Interviewer: The target is a PRC-barrel domain-containing protein from Haloferacaceae: MSRNFRGEDEGKRVVDHEGNDVGTIELVGDNDEYANVERGGSITEGLMEMLGWESDDDNRLHREHVEEANDEEVRLKEPQARHG

The starting minibinder is: NPDLRRTDRFLARIAGKARKNPRLFKIYEKIQEYRSDYVRVLERIREERQAIRAGRDVRRAIRKLRRNLGVEARILARLRRKEREADAVIAAL

Predicted complex (target, then binder):
């Protein structure tokens, strides 16, 4: 499991598993398992589904979807193509 | 804070209808979520202003303050948009 978000994550780029721009960490929540993302690029339907984002208003990212975070960016896990 | 008071009056005004209408209830919950975000960013701004006044890590505090003033404005815009959406749903009932 990925670590909880920290205040220093605010402002980092969010990228998908291929490095495509998703947005920017806008605000770490009171529950630091979540952070709000200011959405930036086109976001694939698979990524929307993985994140549970149904509309333009959805922007909360749970730490479980984070593959890795470094000083510059937060990279998301690969969306699963199929759940049986 | 007058923006928080406005949102609180709005939530109180629609609460009864929201309990009875699933679409309106989702909007009500989103407004509550954005309100919580708004409070949190105001706390960050207060802390950054205090650090600047105290001379602690001033360049970093100024950068964070500038960023968070933008975040504050965006969250407020989301709140007002959702309030308009709630009113549109109510008007259609």
């Amino acid at each position: 499991m990925s670590r909880n978000f920290r205040g220093e994550d605010e402002g980092k780029r969010v990228v998908d598993h291929e490095g495509n721009d998703v947005g920017t960490i806008e605000l770490v929540g009171d529950n630091d398992e979540y952070a709000n993302v200011e959405r930036g690029g086109s976001i694939t339907e698979g990524l929307m589904e993985m994140l549970g984002w149904e509309s333009d208003d959805d922007n909360r990212l749970h730490r479980e979807h984070v593959e890795e975070a470094n000083d510059e960016e937060v990279r998301l896990k690969e969306p699963q193509a199929r759940h049986g | 804070n007058p923006d928080l008071r406005r949102t609180d009056r709005f939530l109180a005004r629609i609460a009864g209808k929201a309990r009875k209408n699933p679409r309106l209830f989702k909007i009500y919950e989103k407004i509550q979520e954005y309100r919580s975000d708004y409070v949190r960013v105001l706390e960050r701004i207060r802390e950054e202003r205090q650090a600047i006044r105290a001379g602690r890590d001033v360049r970093r505090a100024i950068r964070k303050l500038r960023r968070n003033l933008g975040v504050e404005a965006r969250i407020l815009a989301r709140l007002r948009r959702k309030e308009r959406e709630a009113d549109a749903v109510i008007a259609a009932l």

All structures and outcomes here come from computation, not from experiment.

Is changing the binder's aspartate 37 to asparagine and asparagine 68 to tyrosine favourable or unfavourable for binding?

Designer: Favourable, by prediction. On helix 2, Asn37 still rests against target Leu27 but lacks the aspartate's hydrogen bond to target Asn36. On helix 3, Tyr68 adds a hydrogen bond to target Glu10. Binder Val41 also meets Leu27, while binder Glu33 lets go of target Arg60. Neither change can be credited alone, and both enter the parent sequence.

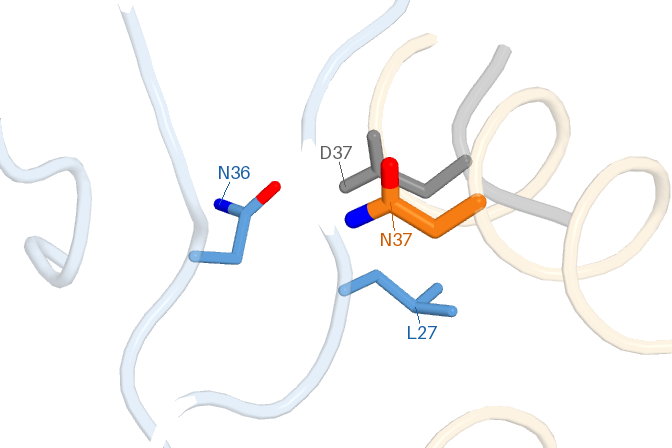
Aspartate 37 to asparagine near target Leu27 and Asn36, with the old side chain gray, the new one orange and target residues blue. The close-ups each come from a single predicted structure, whose polar contacts are dashed; the description keeps to bonds found in a majority of the models.

Interviewer: Does changing tyrosine 34 to alanine and valine 71 to arginine improve binding?

Designer: No, predicted binding is far worse. Ala34 on helix 2 loses a faint contact with target Asp57. Arg71 on helix 3 hydrogen-bonds to the backbone of target Glu26 but gives up valine's packing against target Leu27. Either loss could matter.

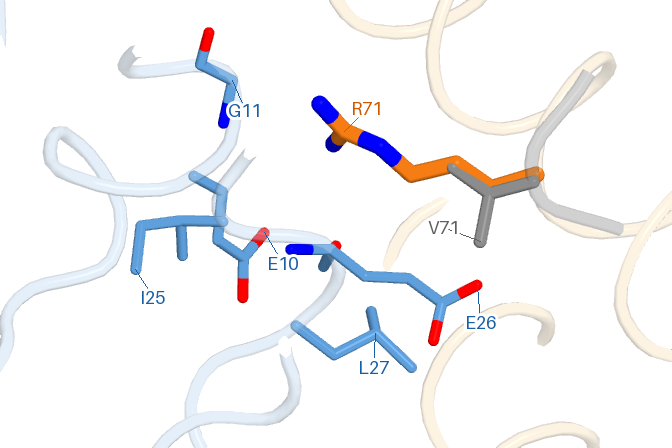
Valine 71 to arginine, near target Glu10, Glu26 and Leu27.

Interviewer: Could you check whether lysine 64 to arginine gives the target a stronger partner than the parent sequence?

Designer: No, an equivalent one in the model. The lysine on helix 3 has no lasting contact, and arginine only grazes target Gly7 and Glu10. Binder Tyr68 settles against Glu10, but the change is not kept.

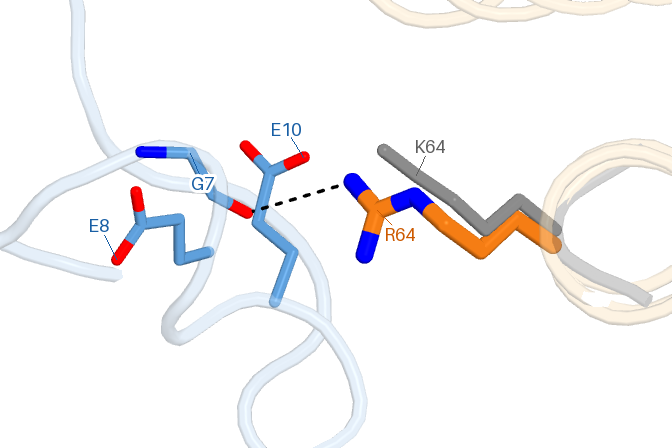
Lysine 64 to arginine, near target Gly7, Glu8 and Glu10.

Interviewer: Is threonine 7 to valine favourable or unfavourable?

Designer: Neither; it is predicted to be neutral. This helix 1 position engages the target with neither side chain, so threonine stays.

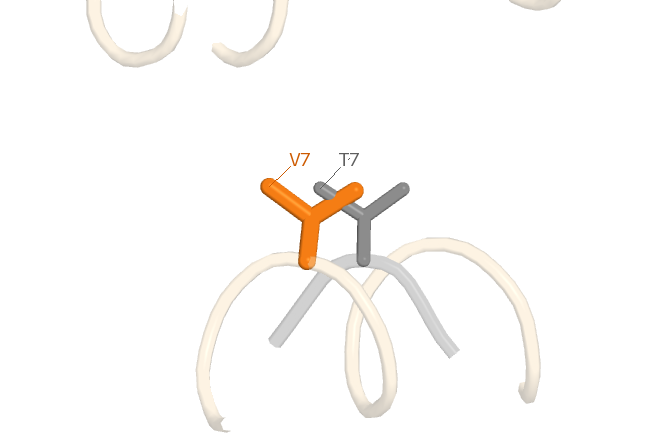
Threonine 7 to valine, with no target residue close enough to draw.

Interviewer: Does arginine 74 to tyrosine improve binding?

Designer: No, computed binding is much worse. Arg74 on helix 3 lies against target Glu38 and forms a salt bridge with it. Tyrosine leans on target Glu26 instead, and a neutral ring apparently cannot replace a positive charge between these acidic residues.

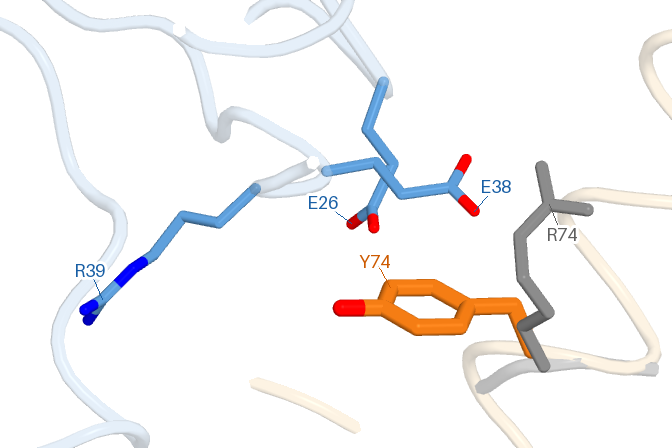
Arginine 74 to tyrosine, near target Glu26, Glu38 and Arg39.

Interviewer: Would arginine 78 to lysine make a stronger partner?

Designer: No, the prediction is about the same. The salt bridge from this helix 3 position to target Glu26 fades to glancing contacts with Glu26 and target Asn59. Keeping a positive charge nearby may be enough. The parent sequence retains arginine.

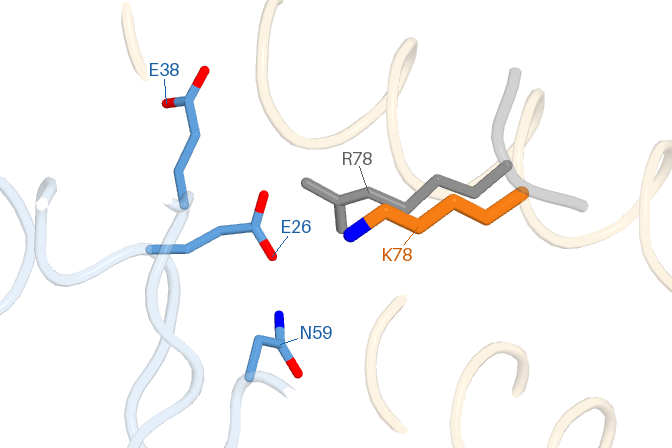
Arginine 78 to lysine, near target Glu26, Glu38 and Asn59.

Interviewer: Take aspartate 3 to glutamate with tyrosine 34 to lysine. Favourable or unfavourable?

Designer: Neither, as modelled. Position 3 on helix 1 stays out of contact. Lys34 forms a salt bridge with target Asp57, which tyrosine only brushed. Binder Arg67 gains a salt bridge to target Glu10, and binder Glu85 no longer sits close to Asp57. These contacts look helpful, so they don't explain the flat result. Neither change is kept.

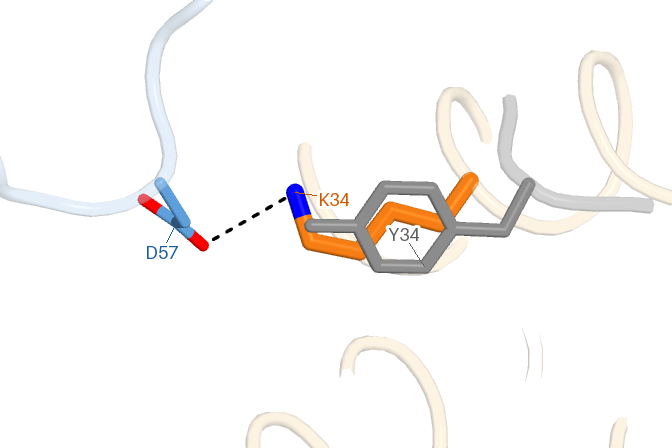
Tyrosine 34 to lysine, near target Asp57.

Interviewer: Does proline 22 to alanine improve binding?

Designer: No, it is expected to be roughly neutral. Alanine generally suits helices better, but neither residue holds a target contact at this helix 2 position. Proline stays.

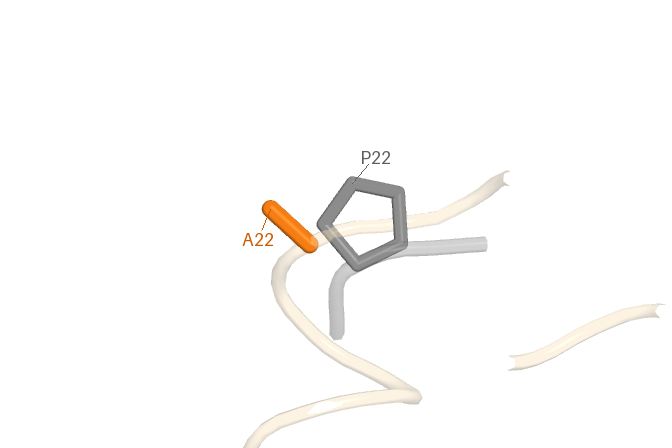
Proline 22 to alanine, with no target residue close enough to draw.

Interviewer: Could valine 71 to leucine give the target a stronger partner?

Designer: No, a comparable one by prediction. Leucine covers target Glu26 and Leu27 just as valine does, suggesting that either aliphatic side chain serves. Binder Lys30 gains packing against target Asp57 and binder Arg67 pairs with target Glu10, without evident benefit. Valine stays.

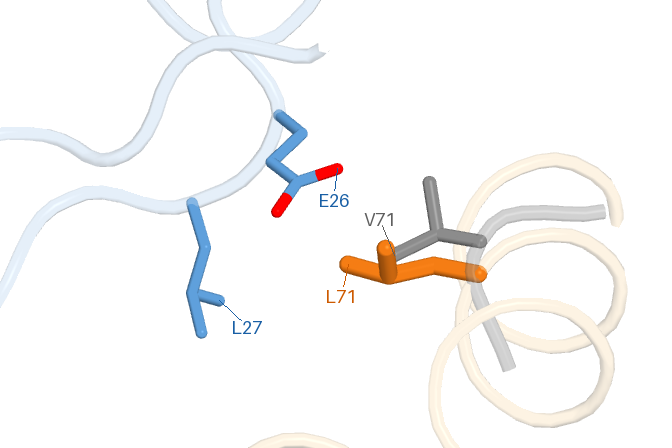
Valine 71 to leucine, near target Glu26 and Leu27.

Interviewer: Is arginine 40 to lysine with arginine 44 to leucine favourable or unfavourable?

Designer: Strongly unfavourable in the model. Both sit on helix 2. Lys40 keeps the hydrogen bond to the target's Val28 backbone and the contact with Gly29, but loses Asp30. Leu44 trades a salt bridge with target Glu10 for a slight touch on target Leu27. A new salt bridge from binder Arg78 to target Glu38 does not make up the difference, and this variant cannot separate the two changes.

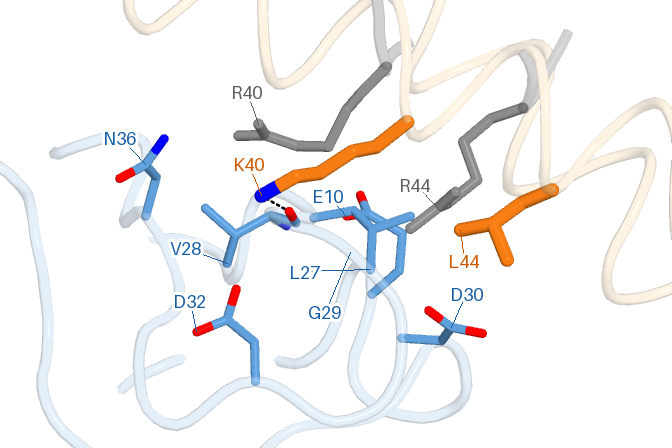
Arginine 40 to lysine and arginine 44 to leucine, near target Glu10, Leu27, Val28, Gly29 and Asp30.

Interviewer: Does changing arginine 74 to asparagine and arginine 78 to asparagine improve binding?

Designer: No, it makes predicted binding worse. Their salt bridges to target Glu38 and Glu26 disappear. Asn74 hardly reaches those glutamates and Asn78 has no stable contact, although binder Lys30 now rests on target Asp57. Short, neutral side chains seem a poor match for this acidic patch.

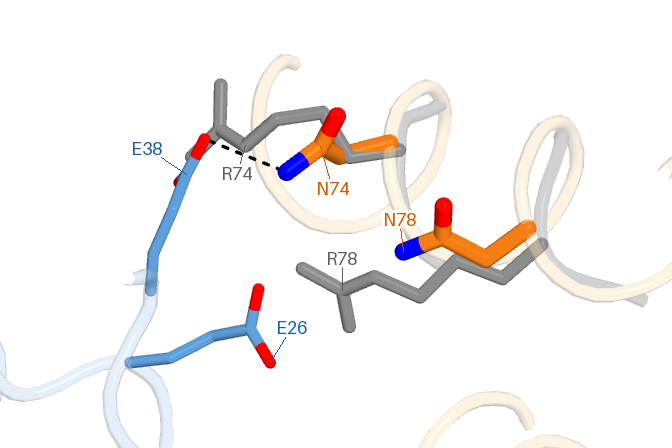
Arginine 74 to asparagine and arginine 78 to asparagine, near target Glu26 and Glu38.

Interviewer: Can you check whether arginine 5 to lysine with isoleucine 27 to leucine makes a stronger partner?

Designer: No, the computed result is equivalent. These conservative changes, on the binder's helices 1 and 2 respectively, involve no persistent target contact before or after. Neither is carried forward.

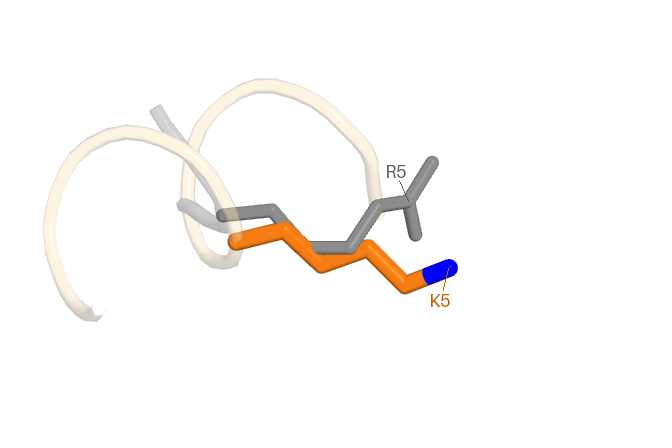
Arginine 5 to lysine, with no target residue close enough to draw.

Interviewer: Is arginine 40 to leucine favourable or unfavourable?

Designer: Favourable, the prediction says. Leucine gives up the salt bridge with target Asp30 and the hydrogen bond to the target's Val28 backbone, and lies across target Leu27, Gly29 and Asp30. Binder Arg44 takes over the Val28 bond, so the gain may come from adding nonpolar packing while that backbone stays satisfied.

Elsewhere, binder Lys26 pairs with target Glu54 and binder Tyr34 bonds to the target's Asp57 backbone, while binder Val41 and Arg67 lose touch with target Leu27 and Gly11, respectively. Leu40 joins the parent sequence.

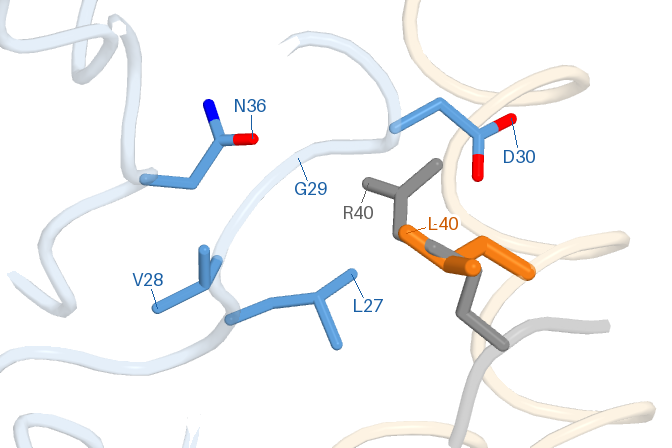
Arginine 40 to leucine, near target Leu27, Val28, Gly29 and Asp30.

Interviewer: In this new parent sequence, does lysine 64 to arginine improve binding?

Designer: No, it is again modelled as roughly neutral. Here neither side chain keeps hold of the target, and lysine stays.

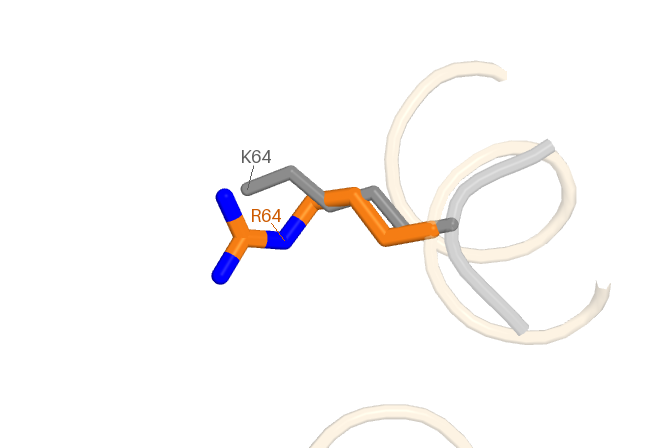
Lysine 64 to arginine, with no target residue close enough to draw.

Interviewer: Would lysine 30 to phenylalanine with arginine 67 to threonine make a stronger partner?

Designer: No, a far weaker one by prediction. Phe30 on helix 2 still touches target Asp57 but loses the salt bridge to target Asp58. Thr67 on helix 3 loses arginine's packing and salt bridge with target Glu10, and its hydrogen bond to the target's Glu26 backbone.

Other contacts shift too. Binder Arg44 loses its bond to target Val28, binder Tyr68 its packing on Glu10, and binder Tyr34 switches from Asp57 to target Asn59. Binder Glu33 regains target Arg60. Either change could be responsible for the drop.

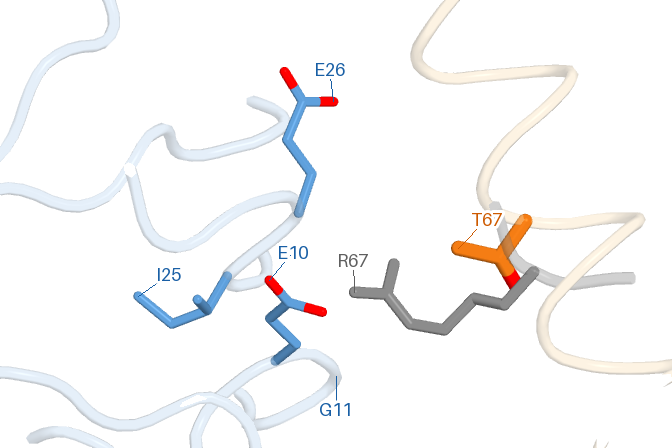
Arginine 67 to threonine, near target Glu10, Gly11, Ile25 and Glu26.

Interviewer: Is leucine 40 to isoleucine with arginine 44 to tyrosine favourable or unfavourable?

Designer: Very unfavourable, as computed. In the parent sequence, Leu40 covers target Leu27, Gly29 and Asp30, while Arg44 links target Glu10 and Val28. The variant cannot be placed reliably on the target, so its contacts are unknown. Both variants that replace Arg44 fare badly, which hints that it matters, but both also alter position 40.

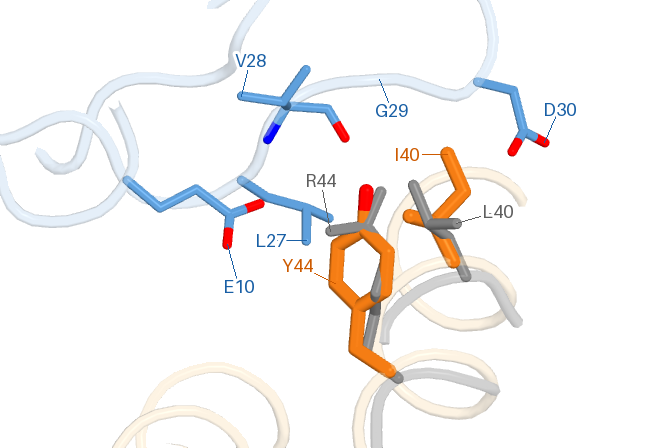
Leucine 40 to isoleucine and arginine 44 to tyrosine, laid onto the parent sequence's pose near target Glu10, Leu27, Val28 and Asp30.

Interviewer: Does arginine 67 to threonine improve binding on its own?

Designer: No, expected binding is far worse. The contacts with target Glu10 and the Glu26 backbone vanish again, as does binder Tyr68's packing on Glu10. This change alone is enough for a large loss, probably because threonine has neither the reach nor the charge to link those sites.

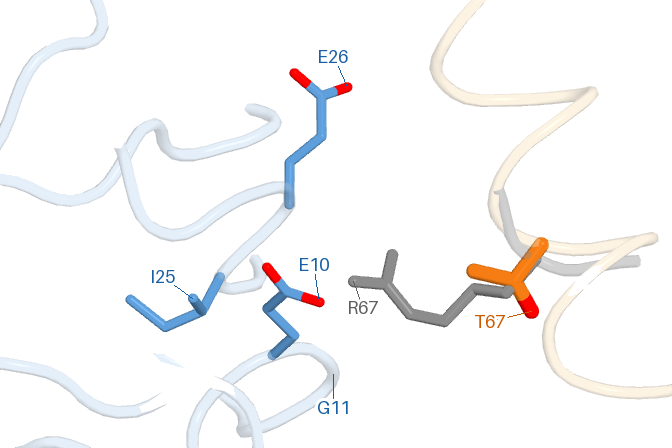
Arginine 67 to threonine as a single change, near target Glu10, Gly11, Ile25 and Glu26.

Interviewer: Could you check whether lysine 30 to glutamate gives the target a stronger partner?

Designer: No, a much weaker one in the model. Lysine lies against target Asp57 and pairs with target Asp58, whereas glutamate puts a negative charge beside Asp58. Attraction likely turns into repulsion, and binder Val41's renewed contact with target Leu27 does not rescue it.

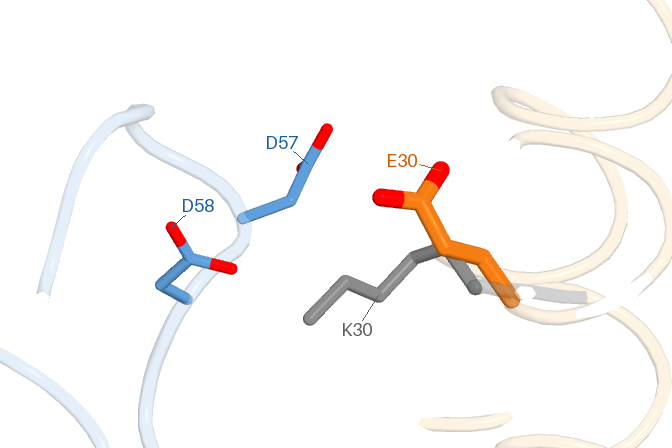
Lysine 30 to glutamate, near target Asp57 and Asp58.

Interviewer: Is glutamate 85 to aspartate favourable or unfavourable?

Designer: Favourable, by prediction. Glu85 on helix 3 holds its negative charge close to target Asp57. The shorter aspartate has no regular contact with the target, so it plausibly helps by easing repulsion. The change is kept.

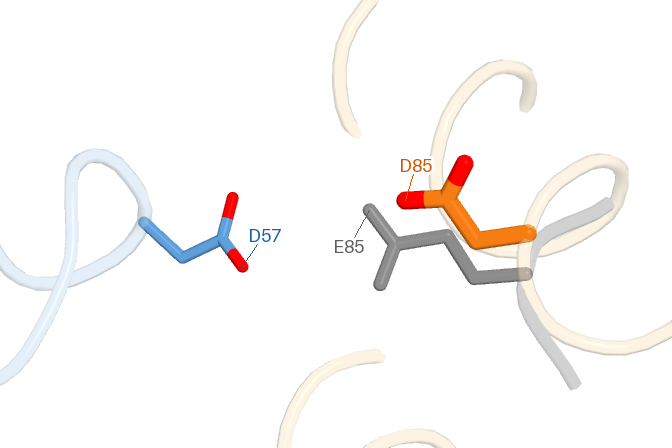
Glutamate 85 to aspartate, near target Asp57.

Interviewer: Which design is best overall?

Designer: The one combining aspartate 37 to asparagine, arginine 40 to leucine, asparagine 68 to tyrosine and glutamate 85 to aspartate. It is predicted to bind far better than the starting design, and its interface is modelled with confidence.

Its sequence is: NPDLRRTDRFLARIAGKARKNPRLFKIYEKIQEYRSNYVLVLERIREERQAIRAGRDVRRAIRKLRRYLGVEARILARLRRKERDADAVIAAL

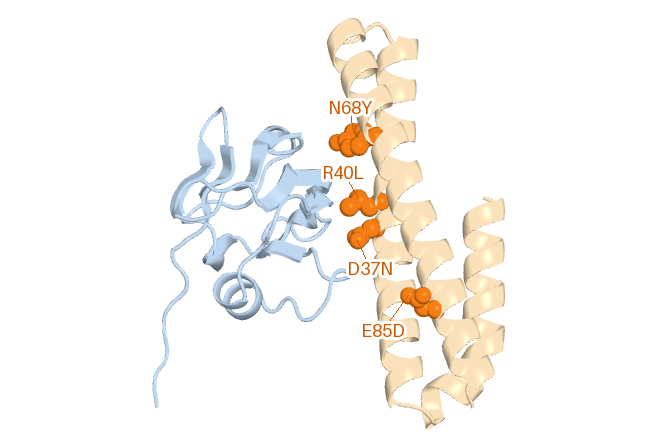
The whole final complex, with the target pale blue, the binder pale orange and the side chains that differ from the start as orange spheres.

Interviewer: What does this target want from a binder?

Designer: The predictions favour long, positive side chains on helices 2 and 3, facing the target's acidic surface. The clearest cases are binder Arg67 at target Glu10 and the Glu26 backbone, binder Arg74 at target Glu26 and Glu38, and binder Lys30 at target Asp58. Binder Arg44 probably belongs with them, and position 78 accepts arginine or lysine. Binder Lys26 pairs with target Glu54, and binder Arg81 and Lys82 with target Asp57, though no variant tests them.

Around target Leu27, the predictions favour aliphatic packing, with leucine at binder position 40 and valine or leucine at 71. Binder Asn37 and Tyr68 are supported only as a pair.

They argue against replacing the key arginines with neutral residues, and against acidic side chains that reach toward target Asp57 and Asp58. Changes at positions that already lack target contact, such as those on helix 1, mostly make little predicted difference.